An arginine on one helix of the target, an HNH domain-containing protein from an unclassified Acidovorax, sets a positive charge among the glutamines and nonpolar side chains of the site. The binder is a 115-residue nanobody. Every structure and binding outcome here comes from computational prediction, not measurement.

Target sequence: MKKLASLRRKAFQAQNCRCFYCQLPMWDGDGEAEFVERYHLTVALARLLRATAEHLEARQDGGRDTAANIAAACFHCNSMRHKGRPRAAPSPVQYRNRVQARIAAGKWHPAIKHLQKADQAGIVS

Starting nanobody: QVQLVESGGGLVQAGGSLRLSCAASGFTVSTIDNYWYRQAPGKEREWVAAIWTFGNSTEYADSVKGRFTISRDNAKNTVYLQMNSLKPEDTAVYYCYVFLIRNYWGQGTQVTVSA

Modelled complex:
């Protein structure tokens, strides 16, 4: 297993399989089919919740591939943080606060409504 | 059922201290991020503090940094906000908050800081 993938998996497990930014459940490795079935998602939505490696300090700013610097973030949150202007992406702290504010206002992540339906049926615990 | 119940609010003189508690049920506080928000009369609800699962790190709004401390007691499934050096500007209803697929807010506890 490559070092970055190993660090992502360790962060994923330490985060109880939830995204560093939005806290929605994620899947990693071979878990797509089980995740789709468990949460009643389309494959497209489930892929937005795939765990990715997130550098808390970017490599270009001296960040290293270490356990202290790697978090697990879902594909959607990671992509949105870097969308448009990668060099001007907000810091992880700034971005986490922005995502949380949008979630508290009900305005984040395409998969939320599907996950809420699964939660209402008692599938999500 | 996920529930959050705040307690520990009250009236205190400026410079005083209070410790707020958020008793959680229906989930384990150590498994997700926990937040304190507050809402002063006539203002929008604002974020105060967070305690993250990753690295057990904490973050604070600039207005409370150095005066407030968020913590949790996993055995009691409870999150705390220790508020020191209170100012009249800290007067608000304080809410604990979590996101577990849905937004969950406590009922709030009133903190009033008199001059």
């Amino acid at each position: 297993m490559k070092k970055l993938a190993s660090l992502r998996r360790k962060a994923f497990q330490a985060q109880n399989c939830r995204c560093f930014y939005c806290q929605l459940p994620m899947w990693d490795g071979d878990g797509e089919a089980e995740f789709v079935e468990r949460y009643h998602l389309t494959v497209a939505l489930a892929r937005l919740l795939r765990a990715t490696a997130e550098h808390l300090e970017a490599r270009q700013d001296g960040g290293r591939d270490t356990a202290a610097n790697i978090a697990a973030a879902c594909f959607h949150c990671n992509s949105m943080r870097h969308k448009g202007r990668p060099r001007a992406a907000p810091s992880p702290v700034q971005y986490r606060n922005r995502v949380q504010a949008r979630i508290a206002a009900g305005k984040w992540h395409p998969a939320i409504k599907h996950l809420q339906k699964a939660d209402q049926a008692g599938i999500v615990s | 059922q996920v529930q959050l119940v705040e307690s520990g609010g009250g009236l205190v003189q400026a410079g005083g201290s209070l410790r707020l508690s958020c008793a959680a049920s229906g989930f384990t506080v150590s498994t997700i991020d926990n937040y304190w928000y507050r809402q002063a009369p006539g203002k929008e609800r604002e974020w105060v503090a967070a305690i993250w699962t990753f690295g057990n790190s904490t973050e604070y709004a600039d207005s409370v940094k150095g005066r407030f401390t968020i913590s949790r007691d996993n055995a009691k499934n409870t999150v705390y906000l220790q508020m020191n050096s209170l100012k009249p500007e800290d007067t608000a209803v304080y809410y604990c908050y979590v996101f577990l697929i849905r937004n969950y807010w406590g009922q709030g506890t009133q903190v009033t800081v008199s001059a």

Numbering is sequential along each chain and follows no antibody scheme. The target's arginine is Arg96. Each variant changes the binder and is compared with the reference, the best design so far.

## Position 53

Q: How does threonine 53 to valine rate as a change to binding?

A: Beneficial, the prediction suggests. This CDR2 residue only grazes the target, at Gln15 before and Ala14 after, so the contacts do not explain why replacing a hydroxyl with a methyl helps. Val53 is carried forward.

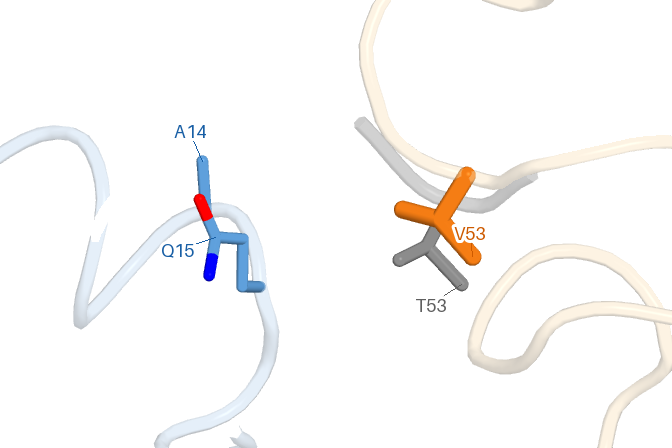
Threonine 53 to valine, with the old side chain gray, the new one orange, and target Ala14 and Gln15 blue. The close-ups each come from a single predicted structure, whose polar contacts are dashed; a bond that most other predictions lack is treated as absent in the text.

## Position 33

Q: Consider aspartate 33 to leucine. Does it raise, lower or preserve binding?

A: It raises predicted binding. In CDR1, Asp33 forms a salt bridge with target Arg96 and a backbone hydrogen bond to Gln23. Leucine gives up both and lies against target Gln23, Arg96 and Gln100, while binder Tyr35 gains a hydrogen bond to target Asn97. Covering the carbon stems of these long side chains may be worth more than pairing charges. Leu33 joins the reference.

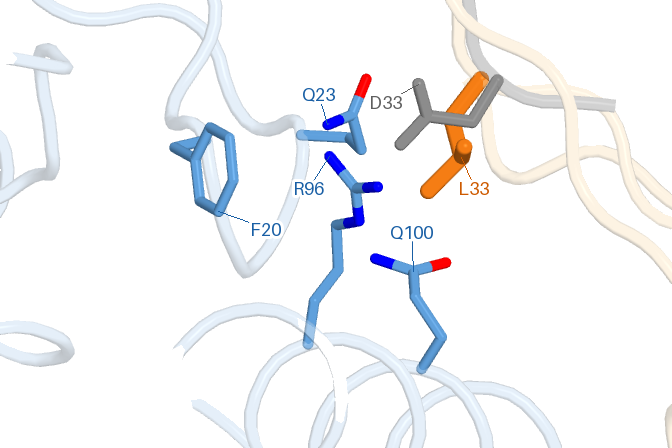
Aspartate 33 to leucine, with target Gln23, Arg96 and Gln100.

## Positions 31 and 33

Q: Is the variant with threonine 31 to glutamine and leucine 33 to threonine a better binder than the reference?

A: No, it is predicted to be poorer. Gln31 loses this CDR1 position's contact with target Asn16. The shorter Thr33 leaves target Arg96 and Gln100 and hardly reaches Gln23. Either loss could be responsible, and neither change is kept.

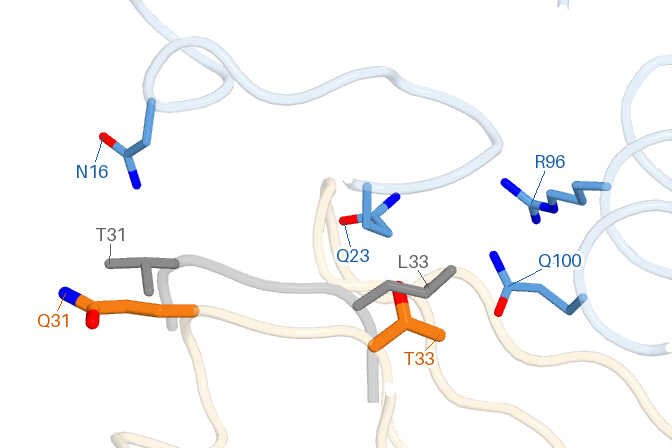
Threonine 31 to glutamine and leucine 33 to threonine, with target Asn16, Gln23 and Arg96.

## Position 101

Q: Is isoleucine 101 to leucine an upgrade or a downgrade?

A: Neither; the model shows a sideways move. Both isomers touch target Leu115 and Asp119 from CDR3 and bond to Gln116 through their own backbone. Leucine trades packing against target Gln116 for Pro25, apparently an even exchange. Ile101 stays.

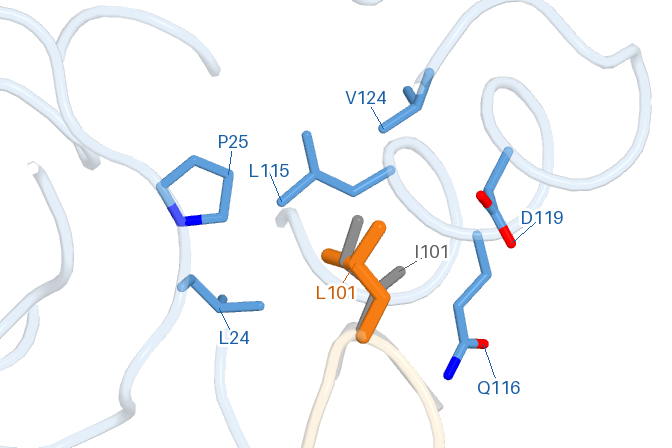
Isoleucine 101 to leucine, with target Pro25, Leu115, Gln116 and Asp119.

## Positions 33 and 102

Q: Evaluate leucine 33 to glutamate with arginine 102 to glutamine: better binder, worse binder or equivalent?

A: Worse, as computed. Glu33 bonds through its backbone to target Gln23 but loses the packing against Arg96 and Gln100. In CDR3, Gln102 reduces a salt bridge with target Asp119 to a hydrogen bond. The effects cannot be separated, and the reference stands.

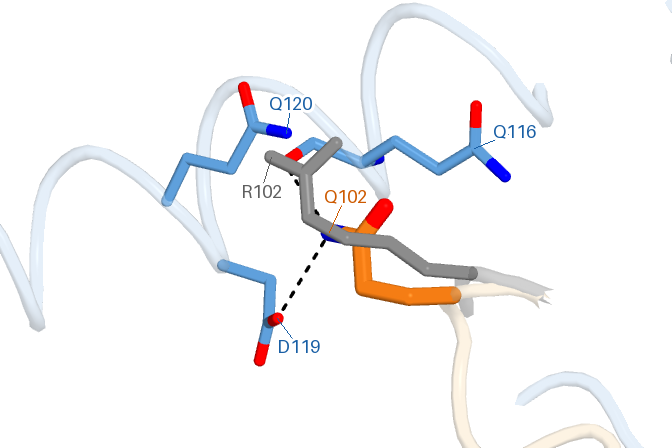
Arginine 102 to glutamine, with target Gln116, Asp119 and Gln120.

## Positions 55 and 59

Q: Does the variant with glycine 55 to arginine and glutamate 59 to asparagine hold the target more tightly?

A: Yes, in the model. In CDR2, Arg55 reaches the backbone of target Ala68, where glycine had no lasting contact. Asn59 stays against target Val93 and adds a hydrogen bond to Arg96. Either new bond may contribute, and both changes enter the reference.

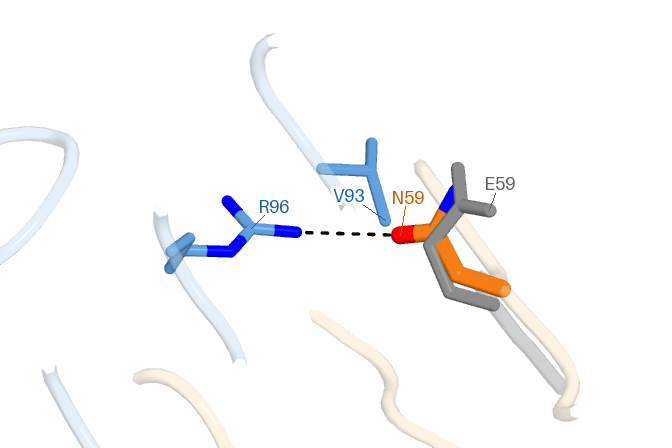
Glutamate 59 to asparagine, with target Val93 and Arg96.

## Position 33

Q: How does leucine 33 to tyrosine rate?

A: Very harmful to predicted binding. Tyrosine keeps touching target Gln23 and Arg96 and hydrogen-bonds to both. However, binder Tyr35 loses target Asn97, and binder Trp52 loses target Gln23. The large ring may crowd its neighbours, so added bonds need not mean a better fit. Leu33 remains.

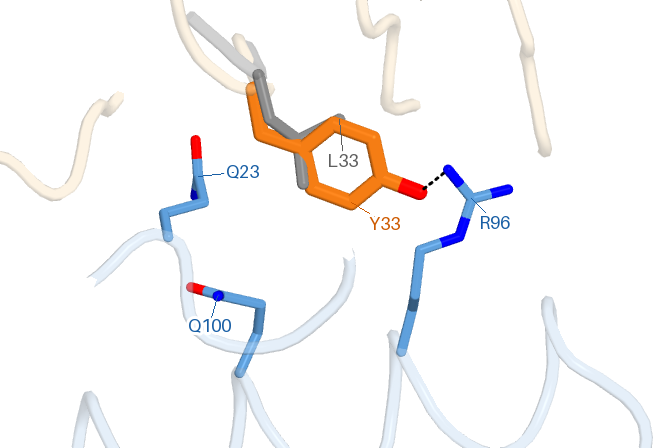
Leucine 33 to tyrosine, with target Gln23, Arg96 and Gln100.

## Position 35

Q: Consider tyrosine 35 to threonine. Does it raise, lower or preserve binding?

A: It roughly preserves computed binding. This CDR1 tyrosine bonds to target Asn97 and rests against Gln100, whereas threonine makes no lasting contact. Binder Leu33 picks up target Gln100, which may compensate. The reference keeps Tyr35.

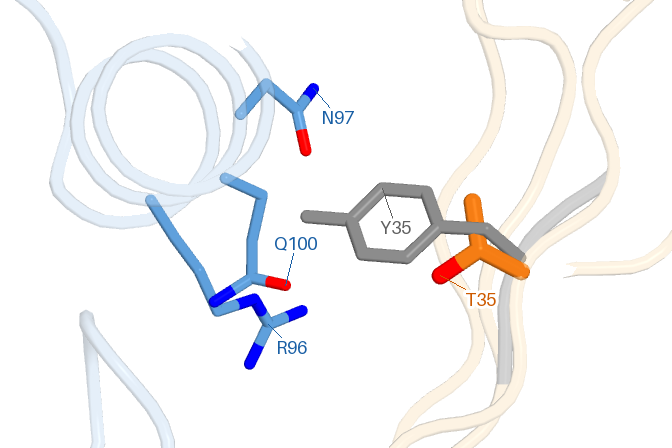
Tyrosine 35 to threonine, with target Asn97 and Gln100.

## Positions 35 and 97

Q: Do tyrosine 35 to tryptophan and tyrosine 97 to glycine together make a better binder?

A: No, a far poorer one is predicted. Trp35 keeps target Gln100 but loses Asn97. In CDR3, glycine removes the ring that lies against target Ala104. This variant alone cannot divide the cost, and both changes are dropped.

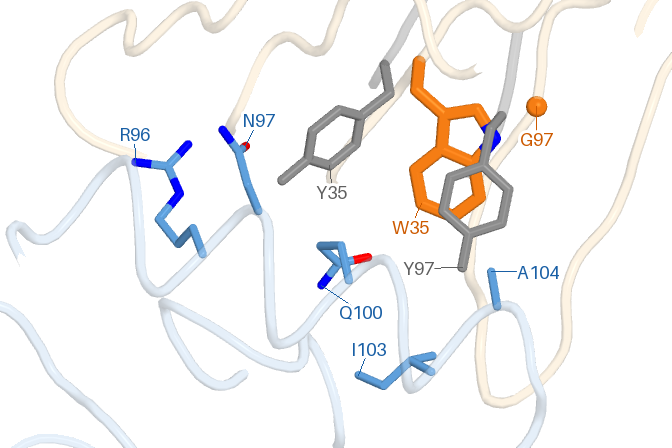
Tyrosine 35 to tryptophan and tyrosine 97 to glycine, with target Asn97, Gln100 and Ala104.

## Position 97

Q: Is tyrosine 97 to serine an upgrade or a downgrade?

A: A large predicted downgrade. Serine fails to reach target Ala104. Binder Tyr35 also loses target Asn97, and binder Asn103 loses its bond to the backbone of target Ile103. The ring probably both covers the small alanine and braces its neighbours. Tyr97 stays.

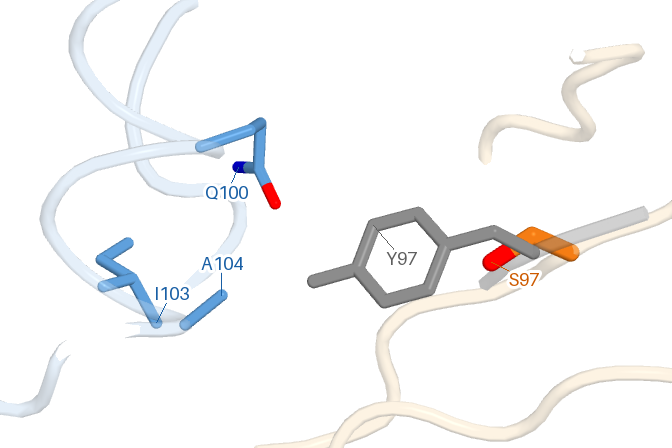
Tyrosine 97 to serine, with target Gln100, Ile103 and Ala104.

## Positions 54 and 55

Q: Evaluate phenylalanine 54 to leucine with arginine 55 to histidine: better, worse or equivalent?

A: About equivalent in the model. Phe54 touches target Ala11, Ala14, Gln15, Phe20 and Ala71, while leucine keeps only Ala14. His55 loses the bond to target Ala68. Binder Leu33 gains target Gln100, but the contacts do not really explain this tolerance. Neither change is kept.

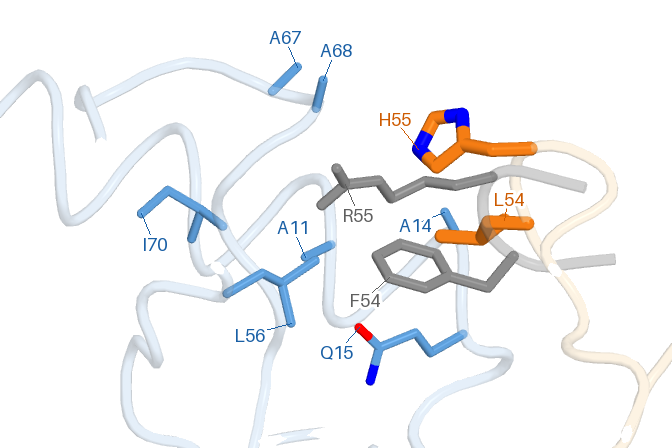
Phenylalanine 54 to leucine and arginine 55 to histidine, with target Ala11, Ala14, Gln15 and Ala68.

## Positions 35 and 54

Q: With tyrosine 35 to phenylalanine and phenylalanine 54 to tyrosine, does the binder hold on more tightly?

A: Seemingly not; its predicted grip loosens. Without a hydroxyl, Phe35 loses the bond to target Asn97. Tyr54 gains bonds to target Gln15 and the Ile70 backbone but loses Ala71. Neither change is tested alone, and the reference stands.

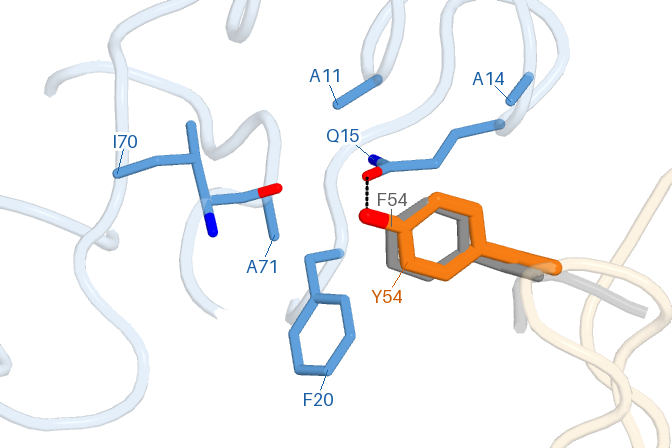
Phenylalanine 54 to tyrosine, with target Gln15, Phe20, Ile70 and Ala71.

## Position 99

Q: How does phenylalanine 99 to tyrosine rate?

A: Very harmful, by the prediction. Phe99 in CDR3 nestles among target Leu24, Ile103 and Ile112. Tyrosine loses Ile112, and binder Tyr35 parts from target Asn97. A hydroxyl is probably costly in this nonpolar pocket, where it gains no hydrogen bond. Phe99 remains.

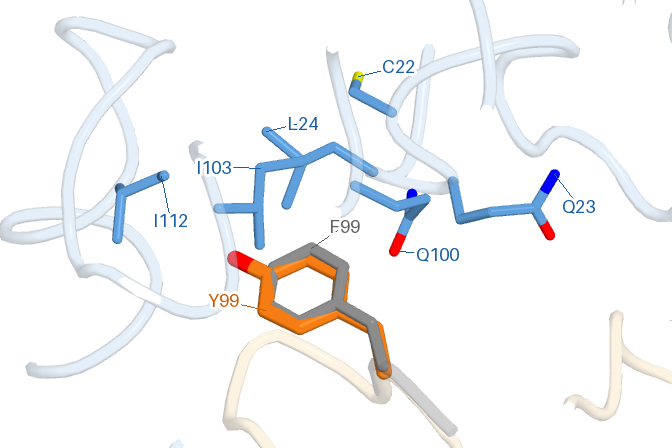
Phenylalanine 99 to tyrosine, with target Leu24, Ile103 and Ile112.

## Position 55

Q: Consider arginine 55 to tyrosine. Does it raise, lower or preserve binding?

A: It lowers modelled binding. Tyrosine leaves target Ala68 for Gln15 and Phe20. Binder Phe54 loses target Ala11 and Gln15, and binder Thr31 loses its bond to target Asn16. The adjacent rings may compete for one surface. Arg55 stays.

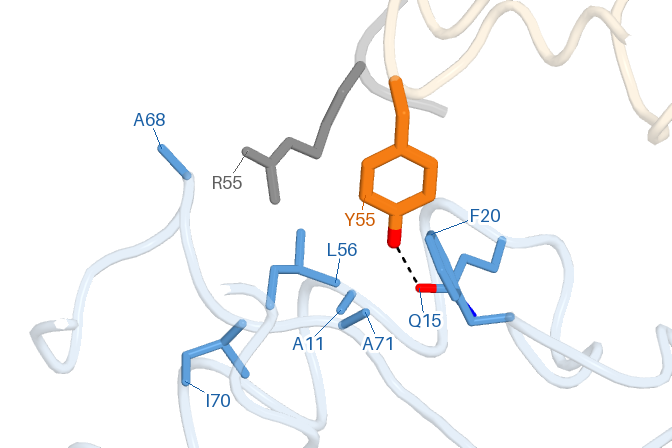
Arginine 55 to tyrosine, with target Gln15, Phe20 and Ala68.

## Position 35

Q: Does tyrosine 35 to tryptophan alone give a better binder than the reference?

A: No, it is expected to be poorer. Tryptophan touches target Gln100 but loses the bond to Asn97. The setback is smaller than when Gly97 accompanies it, which supports the importance of binder Tyr97. The change is dropped.

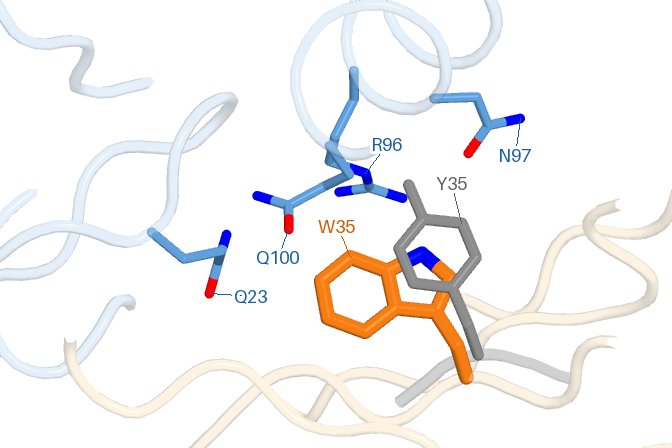
Tyrosine 35 to tryptophan, with target Asn97 and Gln100.

## Position 99

Q: Is phenylalanine 99 to tryptophan an upgrade or a downgrade?

A: A steep downgrade, as computed. Tryptophan keeps target Leu24, Ile103 and Ile112, adds Gln23 and bonds to the Cys22 backbone. Yet binder Tyr35 again loses target Asn97. Anything larger than phenylalanine may wedge the surfaces out of alignment. The reference keeps Phe99.

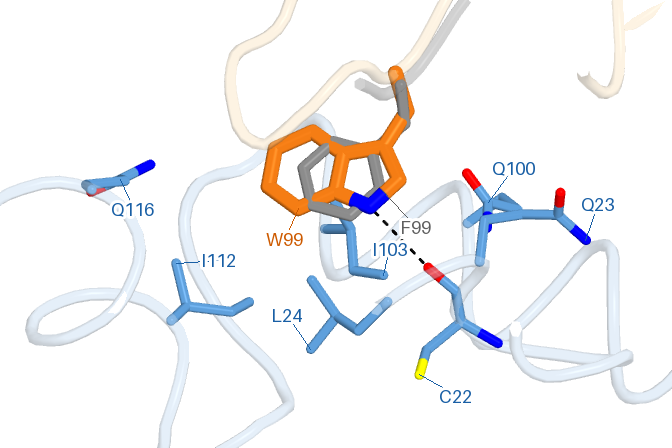
Phenylalanine 99 to tryptophan, with target Cys22, Leu24, Ile103 and Ile112.

## Positions 32 and 33

Q: Evaluate isoleucine 32 to tyrosine with leucine 33 to arginine: better, worse or equivalent?

A: Worse in the prediction. In CDR1, Tyr32 makes fuller contact with target Arg18. Arg33 bonds to the backbone of target Phe20 and Tyr21 but brings its positive charge close to target Arg96. Repulsion is a plausible cause, though it is not isolated. Neither change is kept.

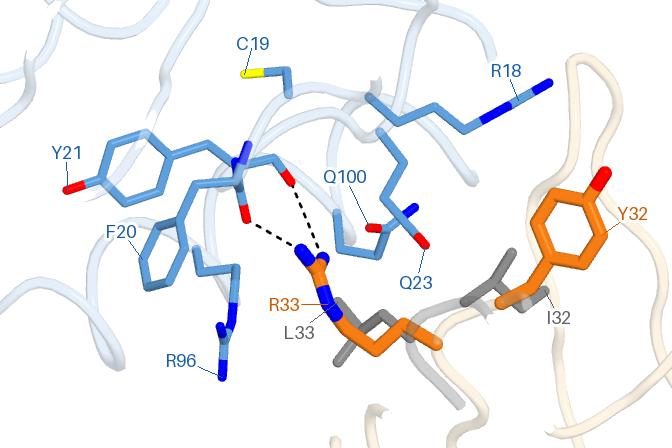
Isoleucine 32 to tyrosine and leucine 33 to arginine, with target Arg18, Phe20, Tyr21 and Arg96.

## Position 32

Q: Does the isoleucine 32 to leucine variant hold the target more tightly?

A: Seemingly not; its modelled grip stays similar. Both side chains only brush target Arg18, so moving a branch probably alters little. Ile32 stays.

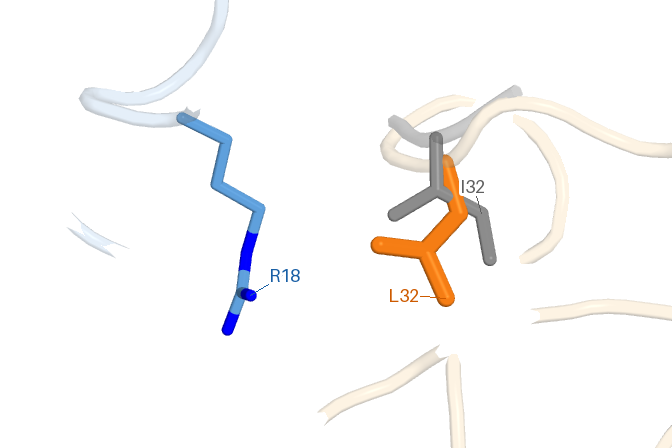
Isoleucine 32 to leucine, with target Arg18.

## Position 35

Q: How does tyrosine 35 to isoleucine rate?

A: Harmful to predicted binding. Isoleucine keeps target Gln100 but loses Asn97, which bonds to the binder's framework Trp47 instead. Threonine gives up the same tyrosine bond at no clear cost, so that loss alone does not explain the result. Tyr35 remains.

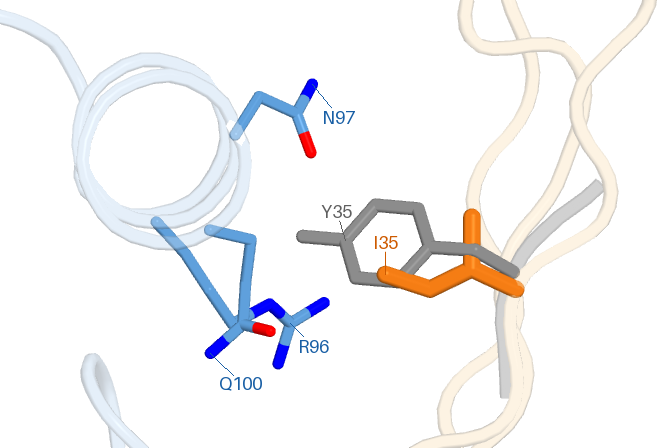
Tyrosine 35 to isoleucine, with target Arg96, Asn97 and Gln100.

## The best design

The best design carries four changes: threonine 53 to valine, aspartate 33 to leucine, glycine 55 to arginine and glutamate 59 to asparagine. It is predicted to bind far better than the start, with moderate confidence in the modelled interface.

Final sequence: QVQLVESGGGLVQAGGSLRLSCAASGFTVSTILNYWYRQAPGKEREWVAAIWVFRNSTNYADSVKGRFTISRDNAKNTVYLQMNSLKPEDTAVYYCYVFLIRNYWGQGTQVTVSA

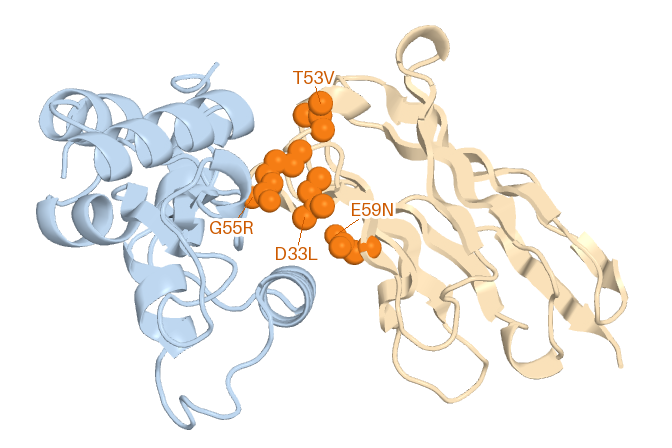
The whole final complex, with the target pale blue, the binder pale orange and the changed side chains as orange spheres.

## What this target wants

In CDR3, the predictions strongly favor Phe99 in the pocket formed by target Leu24, Ile103 and Ile112, and Tyr97 over target Ala104. Position 101 accepts isoleucine or leucine. Binder Arg102 pairs with target Asp119 and binder Asn103 bonds to the target's backbone, though neither is tested alone.

In CDR1, they favor a medium-sized nonpolar leucine at 33, against target Gln23 and Arg96. Tyrosine and threonine do about equally well at 35. In CDR2, they favor Val53 and the combination of Arg55 and Asn59, which bond to target Ala68 and Arg96 respectively.

The predictions argue against enlarging binder Phe99, shrinking Tyr97, putting tyrosine at 33 or 55, and putting tryptophan or isoleucine at 35. A charge at 33 is probably best avoided too. Above all, they disfavor bulkier rings that gain a hydrogen bond while costing neighbouring residues their contacts.